Substitutions in a nanobody designed against a phage tail terminator

The target is the tail terminator from Dclasvirinae: MSRAVILDALRADVELGAQMSPENIISNYSKEGRPSNLNPGAFAIIRWGDKTIDPAVDTGPRDMTVWVHYPEEVSTDFSRVDKILHRVKEVLLPLAEVMGADGQTLVCVDLFGESGDLTDPGFQTITRNVTFRVLSRMT

The starting nanobody, numbered sequentially along its chain, is: QVQLVESGGGLVQAGGSLRLSCAASGFSISGMYMAWYRQAPGKEREWVAAINGRDGSTKYADSVKGRFTISRDNAKNTVYLQMNSLKPEDTAVYYCYVFYLDSYWGQGTQVTVSA

The predicted pose of the binder on its target:
């Protein structure tokens, strides 16, 4: 499935691993608080948007937003978040024609949008996000 | 039951070398992100080096770059950390780490570098 292909690519990357542990690339969002083990310090939350409304088509483009969070007590320098998001783009944008275990193939990942500089009072972090458009097909 | 067992730690004089081993069982290290961390007394656990099991790429913390080498042997299901030109500040408990559906840690091996 496209979720697993995306997560596996991000979690295997050593450049991202130098900035955040793979366990802190989170696909099942929780509001109970930020991860407790933040060494080297960053974490990411991946949120999937709605599919195209066409009940005859099980596959199609979906928006996927990667939120990168950095604890305010460590740094308020957004260039740290930018560096991580830049690497996320480098990992994801080249993905093409990757077969998933669920009978779906990830066709491509396109850049759709980027946020400005944000803060998250609940997590006590600085944050930015990048939105990708992910295209899949049935095989 | 995923297990990681570190070995190869010990006492060594500054300038010396050690090779740490991390024997994995319950999964194949092929294709996995694996890393070494270390924790000195009174300090937070620190990322040291990692290897991408899919393409073999590696990355090192600036404090060890040029002195430490991470490698793997898929046939032995083992990851290594070759530590050369050791310094007293390298003294720590060294932990092996894998992300395989979840995070798993070894119990650690003590490395002590005397002046």
């Amino acid at each position: 499935m496209s979720r697993a292909v995306i997560l596996d690519a991000l979690r295997a990357d050593v450049e991202l691993g130098a900035q955040m542990s793979p366990e802190n690339i989170i696909s099942n969002y929780s509001k109970e608080g930020r991860p407790s083990n933040l060494n080297p310090g960053a974490f990411a939350i991946i949120r999937w948007g709605d599919k195209t409304i066409d009940p005859a088509v099980d596959t199609g483009p979906r928006d996927m937003t990667v939120w990168v969070h950095y604890p305010e007590e460590v740094s308020t320098d957004f260039s740290r978040v930018d560096k991580i998001l830049h690497r996320v783009k480098e990992v994801l944008l080249p993905l093409a024609e990757v077969m998933g275990a669920d009978g779906q193939t990830l066709v491509c990942v396109d850049l759709f949008g980027e946020s400005g500089d944000l803060t998250d009072p609940g997590f006590q972090t600085i944050t930015r996000n990048v939105t990708f458009r992910v295209l899949s097909r049935m095989t | 039951q995923v297990q990681l067992v570190e070995s190869g730690g010990g006492l060594v004089q500054a300038g010396g070398s050690l090779r740490l081993s991390c024997a994995a069982s319950g999964f194949s290290i092929s294709g996995m992100y694996m890393a070494w961390y270390r924790q000195a007394p009174g300090k937070e656990r620190e990322w040291v080096a990692a290897i991408n099991g899919r393409d073999g790429s590696t990355k090192y913390a600036d404090s060890v770059k040029g002195r430490f080498t991470i490698s793997r042997d898929n046939a032995k299901n083992t990851v290594y950390l070759q530590m050369n030109s050791l310094k007293p500040e390298d003294t720590a408990v060294y932990y092996c780490y894998v992300f395989y559906l979840d995070s798993y840690w070894g119990q650690g091996t003590q490395v002590t570098v005397s002046a």

All structures and binding outcomes here are computed predictions, not measurements.

1. This variant changes Y to V at position 33, R to Y at 54, S to M at 57 and K to H at 59. Y33 in CDR1 lies against target A12, V14, G17 and P22. In CDR2, R54 hydrogen-bonds to the target's D8 backbone, S57 grazes its V14, and K59 forms a salt bridge with its E15. The complex is predicted to bind far less tightly than the parent sequence, with no reliable pose. Valine probably cannot cover the tyrosine's patch, and mostly neutral histidine is a poor partner for glutamate.

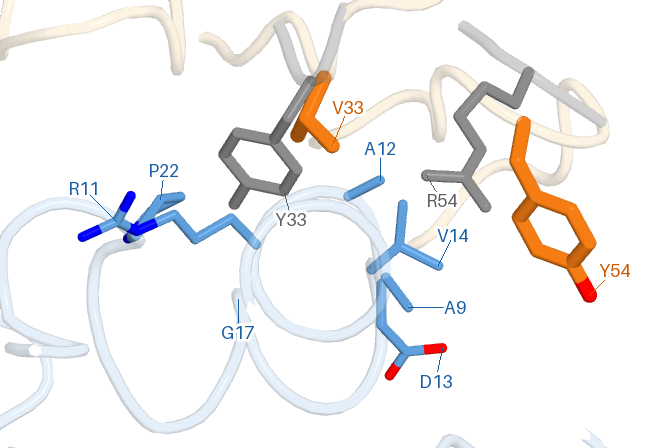
Y to V at 33 and R to Y at 54, overlaid on the parent pose near target A12, V14 and P22, with old side chains gray, new ones orange and target residues blue. These views use one predicted model apiece and draw its polar contacts as dashes; some don't hold up in repeat predictions, and the text doesn't count them.

2. The substitutions are Y to P at position 33, T to L at 58, F to Y at 99 and S to I at 103. T58 brushes target V14. In CDR3, F99 rests on target R11, P22 and E23, and S103 hydrogen-bonds to that glutamate. The modelled hold is much weaker, and the binder has no dependable placement. Proline removes the broad ring at 33 and may also distort the backbone.

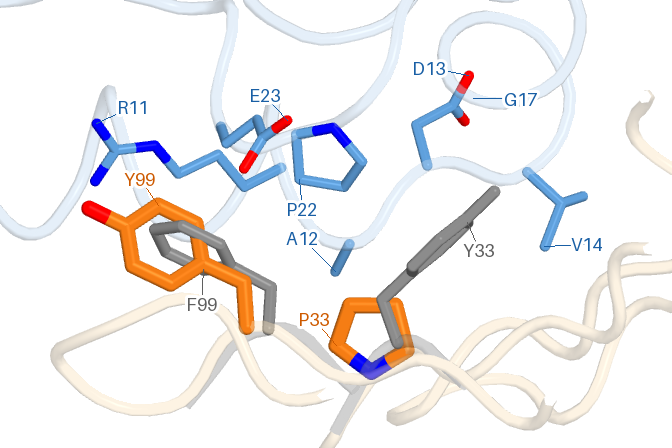
F to Y at 99 and Y to P at 33, overlaid on the parent pose near target R11, V14 and P22.

3. Here N becomes R at position 52, K becomes F at 59 and F becomes Y at 99. N52, in CDR2, hydrogen-bonds to the backbone of target A12, while K59 runs along target V14, E15 and A18. The variant is predicted to lower affinity sharply, and its docking is uncertain. Arginine may be too long for the backbone bond, and phenylalanine cannot form a salt bridge.

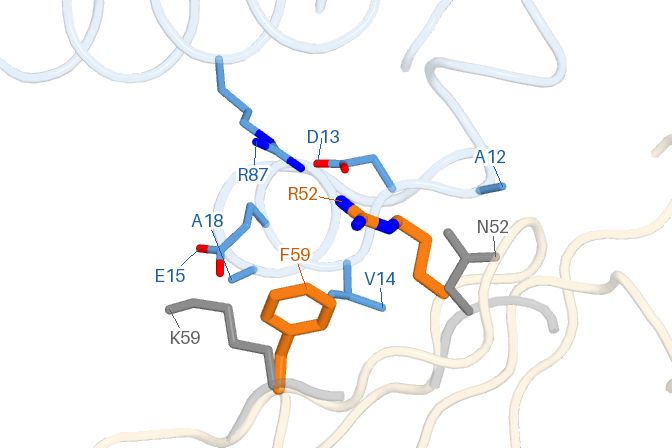
K to F at 59 and N to R at 52, overlaid on the parent pose near target A12, E15 and A18.

4. This variant takes R to V at position 54, K to A at 59 and F to D at 99, residues that meet target D8, E15 and P22 respectively. The model suggests far lower affinity and finds no convincing pose. Charge may contribute: the binder loses positive groups and places a negative one near the target's acidic E23.

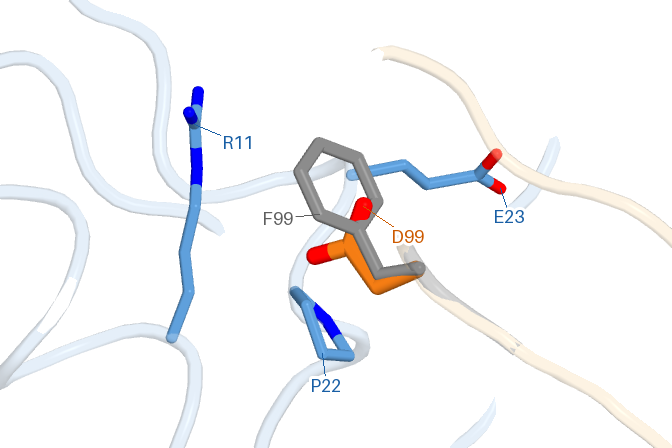
F to D at 99, overlaid on the parent pose near target R11, P22 and E23.

5. The substitutions are Y to S at position 33, R to K at 54, Y to F at 97 and S to H at 103. Y97, in CDR3, hydrogen-bonds to target S21 and, like Y33, leans on target P22. Predicted binding is much looser, without a trustworthy arrangement. Phenylalanine lacks the bonding hydroxyl, and serine probably leaves the patch beneath position 33 bare.

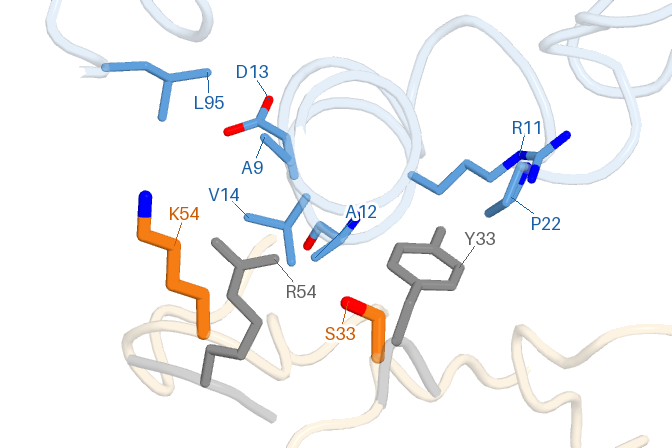
Y to S at 33 and R to K at 54, overlaid on the parent pose near target A12, V14 and P22.

6. Here N becomes S at position 52, R becomes G at 54, L becomes V at 101 and S becomes Q at 103. N52 and R54 bond to the target's helical backbone and S103 to its E23; L101 makes no lasting contact. The computed hold is far weaker, and no pose is secure. Serine may be too short to replace the asparagine's bond.

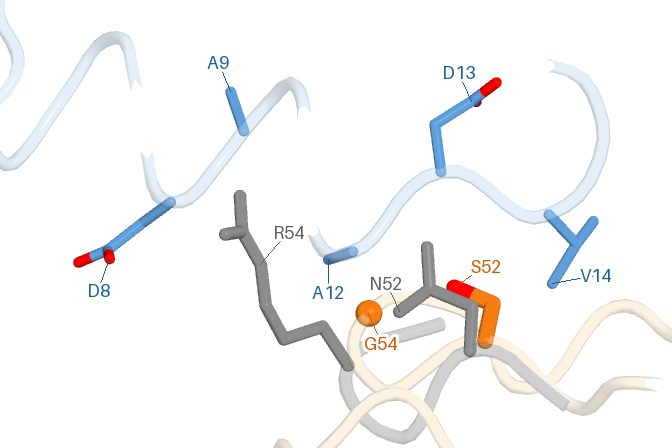
N to S at 52 and R to G at 54, overlaid on the parent pose near target D8 and A12.

7. This variant changes N to D at position 52, R to G at 54, K to R at 59 and Y to G at 97, whose partners include target A12, D8, E15 and P22 respectively. It is predicted to reduce affinity greatly, leaving the placement unresolved. Aspartate resembles asparagine but cannot donate a hydrogen bond to a backbone carbonyl, and glycine removes the ring at 97.

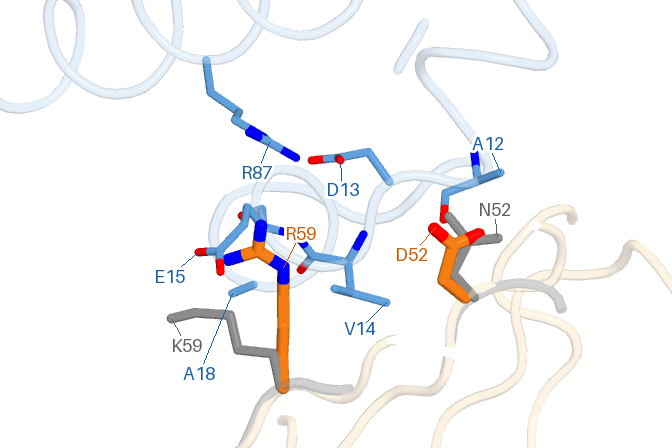
K to R at 59 and N to D at 52, overlaid on the parent pose near target A12 and E15.

8. Within CDR2, I becomes L at position 51, N becomes I at 52, T becomes N at 58 and K becomes R at 59. I51 and T58 only skim target V14, whereas N52 and K59 engage target A12 and E15. The model puts affinity far lower and gives no credible pose. Arginine keeps the charge, so the lost hydrogen-bonding group at 52 is a plausible cause.

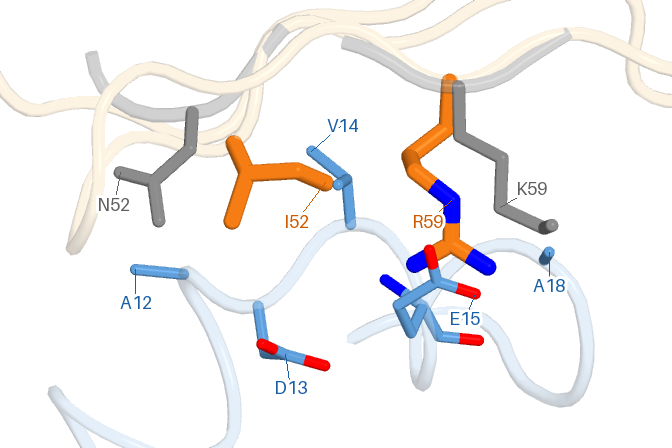
K to R at 59 and N to I at 52, overlaid on the parent pose near target A12, V14 and E15.

9. Within CDR3, Y becomes Q at position 97, F becomes L at 99 and S becomes F at 103. Together the original residues cover the target's S21–E23 loop. The complex is expected to bind much less tightly, and its geometry is undetermined. The rings at 97 and 99 probably suit the flat face of target P22 better than their replacements.

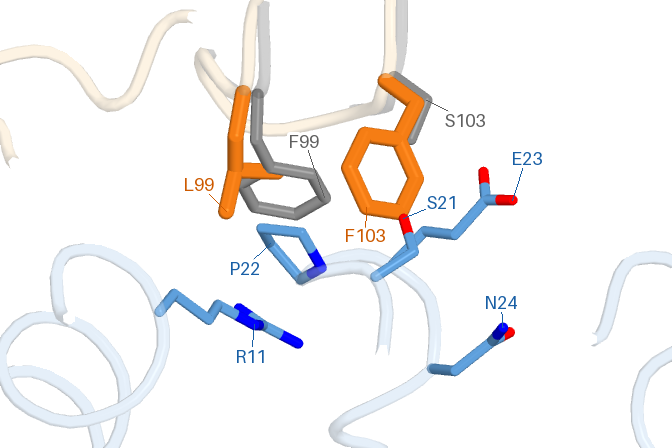
F to L at 99 and S to F at 103, overlaid on the parent pose near target R11, P22 and E23.

10. The substitutions are A to V at position 50, I to L at 51 and T to V at 58. A50 sits against target V14, which the others touch lightly. The predicted hold is far weaker, with no settled pose. There may be little room for a branched side chain at 50.

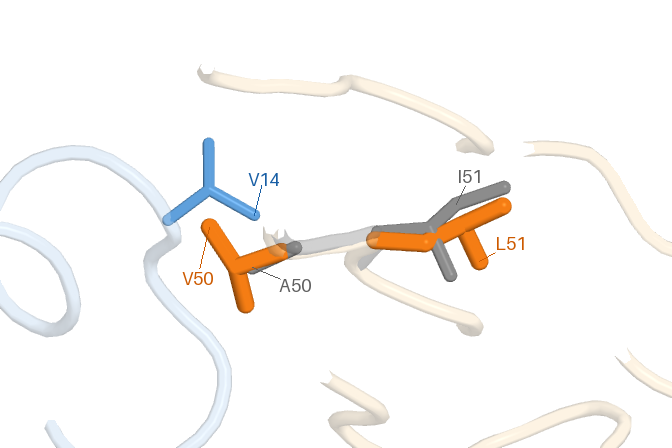
A to V at 50 and I to L at 51, overlaid on the parent pose near target V14.

11. Here M becomes Q at position 34, D becomes N at 55 and S becomes A at 103. Only S103 has a steady contact, including its hydrogen bond to target E23. The variant is predicted to enhance affinity and becomes the parent sequence. A103 still touches E23, while binder Y97 shifts its hydrogen bond from target S21 to E23 and packs there too. Removing the serine hydroxyl may free the glutamate for tyrosine, though Q34 and N55 could contribute indirectly.

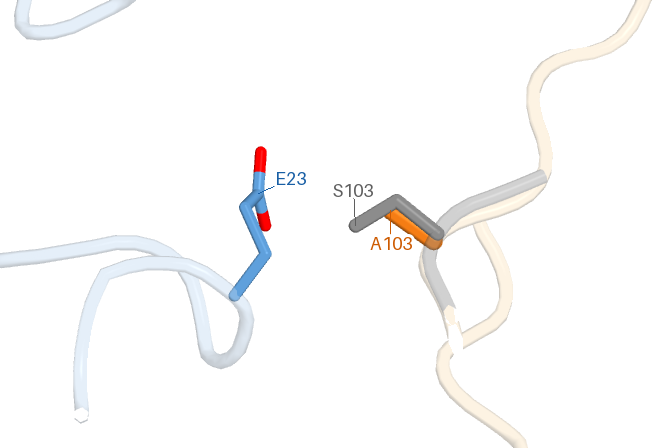
S to A at 103 beside target E23.

12. This variant changes N to F at position 52, T to I at 58 and F to Y at 99, which touch target A12, V14 and P22 respectively. The model suggests affinity far below the new parent's and cannot place the binder reliably. Phenylalanine adds bulk and cannot make the backbone bond, a likely liability.

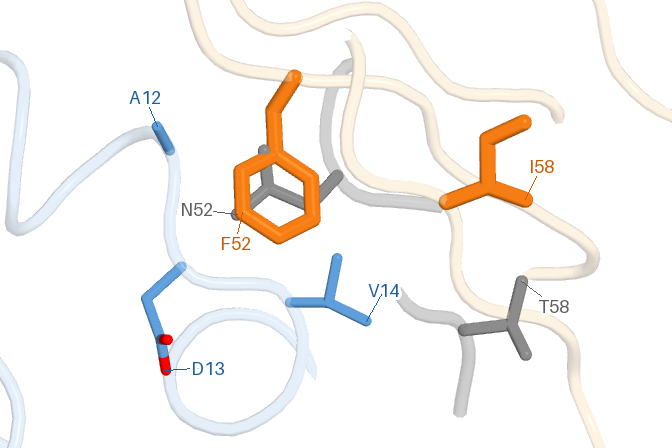
N to F at 52 and T to I at 58 near target A12, D13 and V14.

13. The substitutions are N to F at position 52, R to Y at 54 and Y to L at 97. In this parent, N52 and R54 both lie on target A12, and Y97 bonds to target E23. Modelled binding is far looser, with no clear pose. Losing the hydrogen bonds from 52 and 97 could explain this.

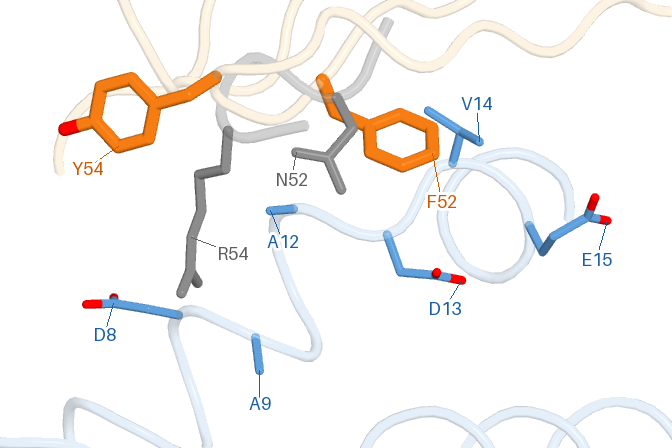
R to Y at 54 and N to F at 52, overlaid on the parent pose near target D8, A12 and V14.

14. Here Q returns to M at position 34, L becomes V at 101 and A returns to S at 103. Of these, only A103 consistently touches the target, at E23. The predicted hold is weaker. S103 regains its hydrogen bond to E23, and binder Y97 loses both its bond and its packing there. This supports competition between the hydroxyls, although the substitution at 103 is not isolated.

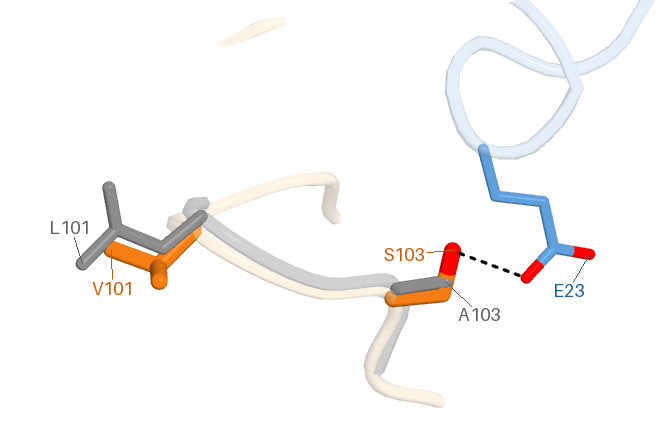
A to S at 103 and L to V at 101, with target E23.

15. This variant changes S to T at position 28, R to Y at 54, T to I at 58 and D to N at 102. R54 rests on target A12 and T58 grazes target V14; the others make no steady contact. It is predicted to enhance affinity and is carried forward. Y54 and I58 keep those contacts, and framework R45 loses a backbone hydrogen bond with target N39, so the contacts do not explain the gain. The earlier losses involving Y54 or I58 probably arose from accompanying substitutions.

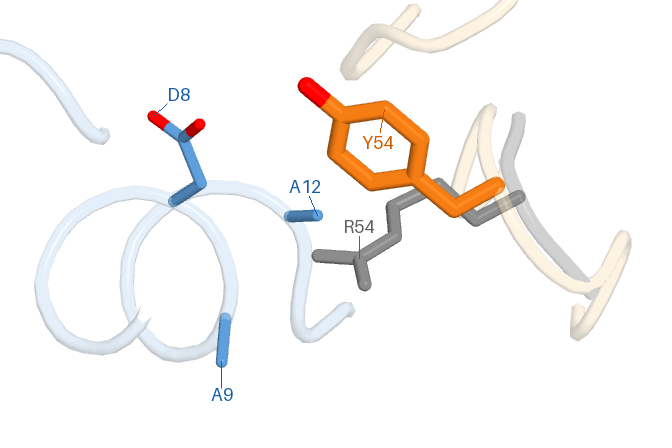
R to Y at 54 near target D8, A9 and A12.

The best design combines the substitutions of variants 11 and 15, and is predicted to bind far better than the start, with a confidently modelled interface: QVQLVESGGGLVQAGGSLRLSCAASGFTISGMYQAWYRQAPGKEREWVAAINGYNGSIKYADSVKGRFTISRDNAKNTVYLQMNSLKPEDTAVYYCYVFYLNAYWGQGTQVTVSA

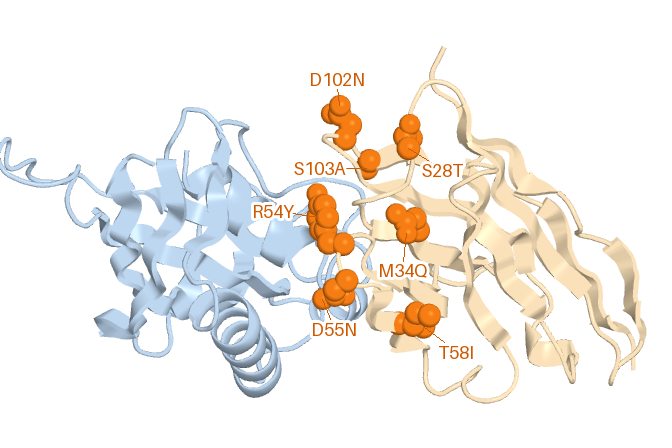
The final complex, with the target pale blue, the binder pale orange and side chains that differ from the start as orange spheres.

The predictions favor a binder that covers the target's helical surface from R11 to A18 and the adjoining P22–E23 loop. Aromatic side chains do much of this: Y33 spans A12, V14, G17 and P22, framework W47 covers G17 and A18, and Y97 and F99 rest on P22 and E23. The favored polar contacts are the short amide of N52 to the A12 backbone, positive K59 to E15, and the Y97 hydroxyl to E23. Small alanines suit binder positions 50 and 103, while 54 accepts tyrosine and 58 isoleucine.

The predictions argue against removing the rings, adding bulk at 50, or placing a competing hydroxyl at 103. Every variant altering binder position 33, 52, 59, 97 or 99 fares far worse, even with similar side chains, but each carries several substitutions, so the importance of any single position remains an inference.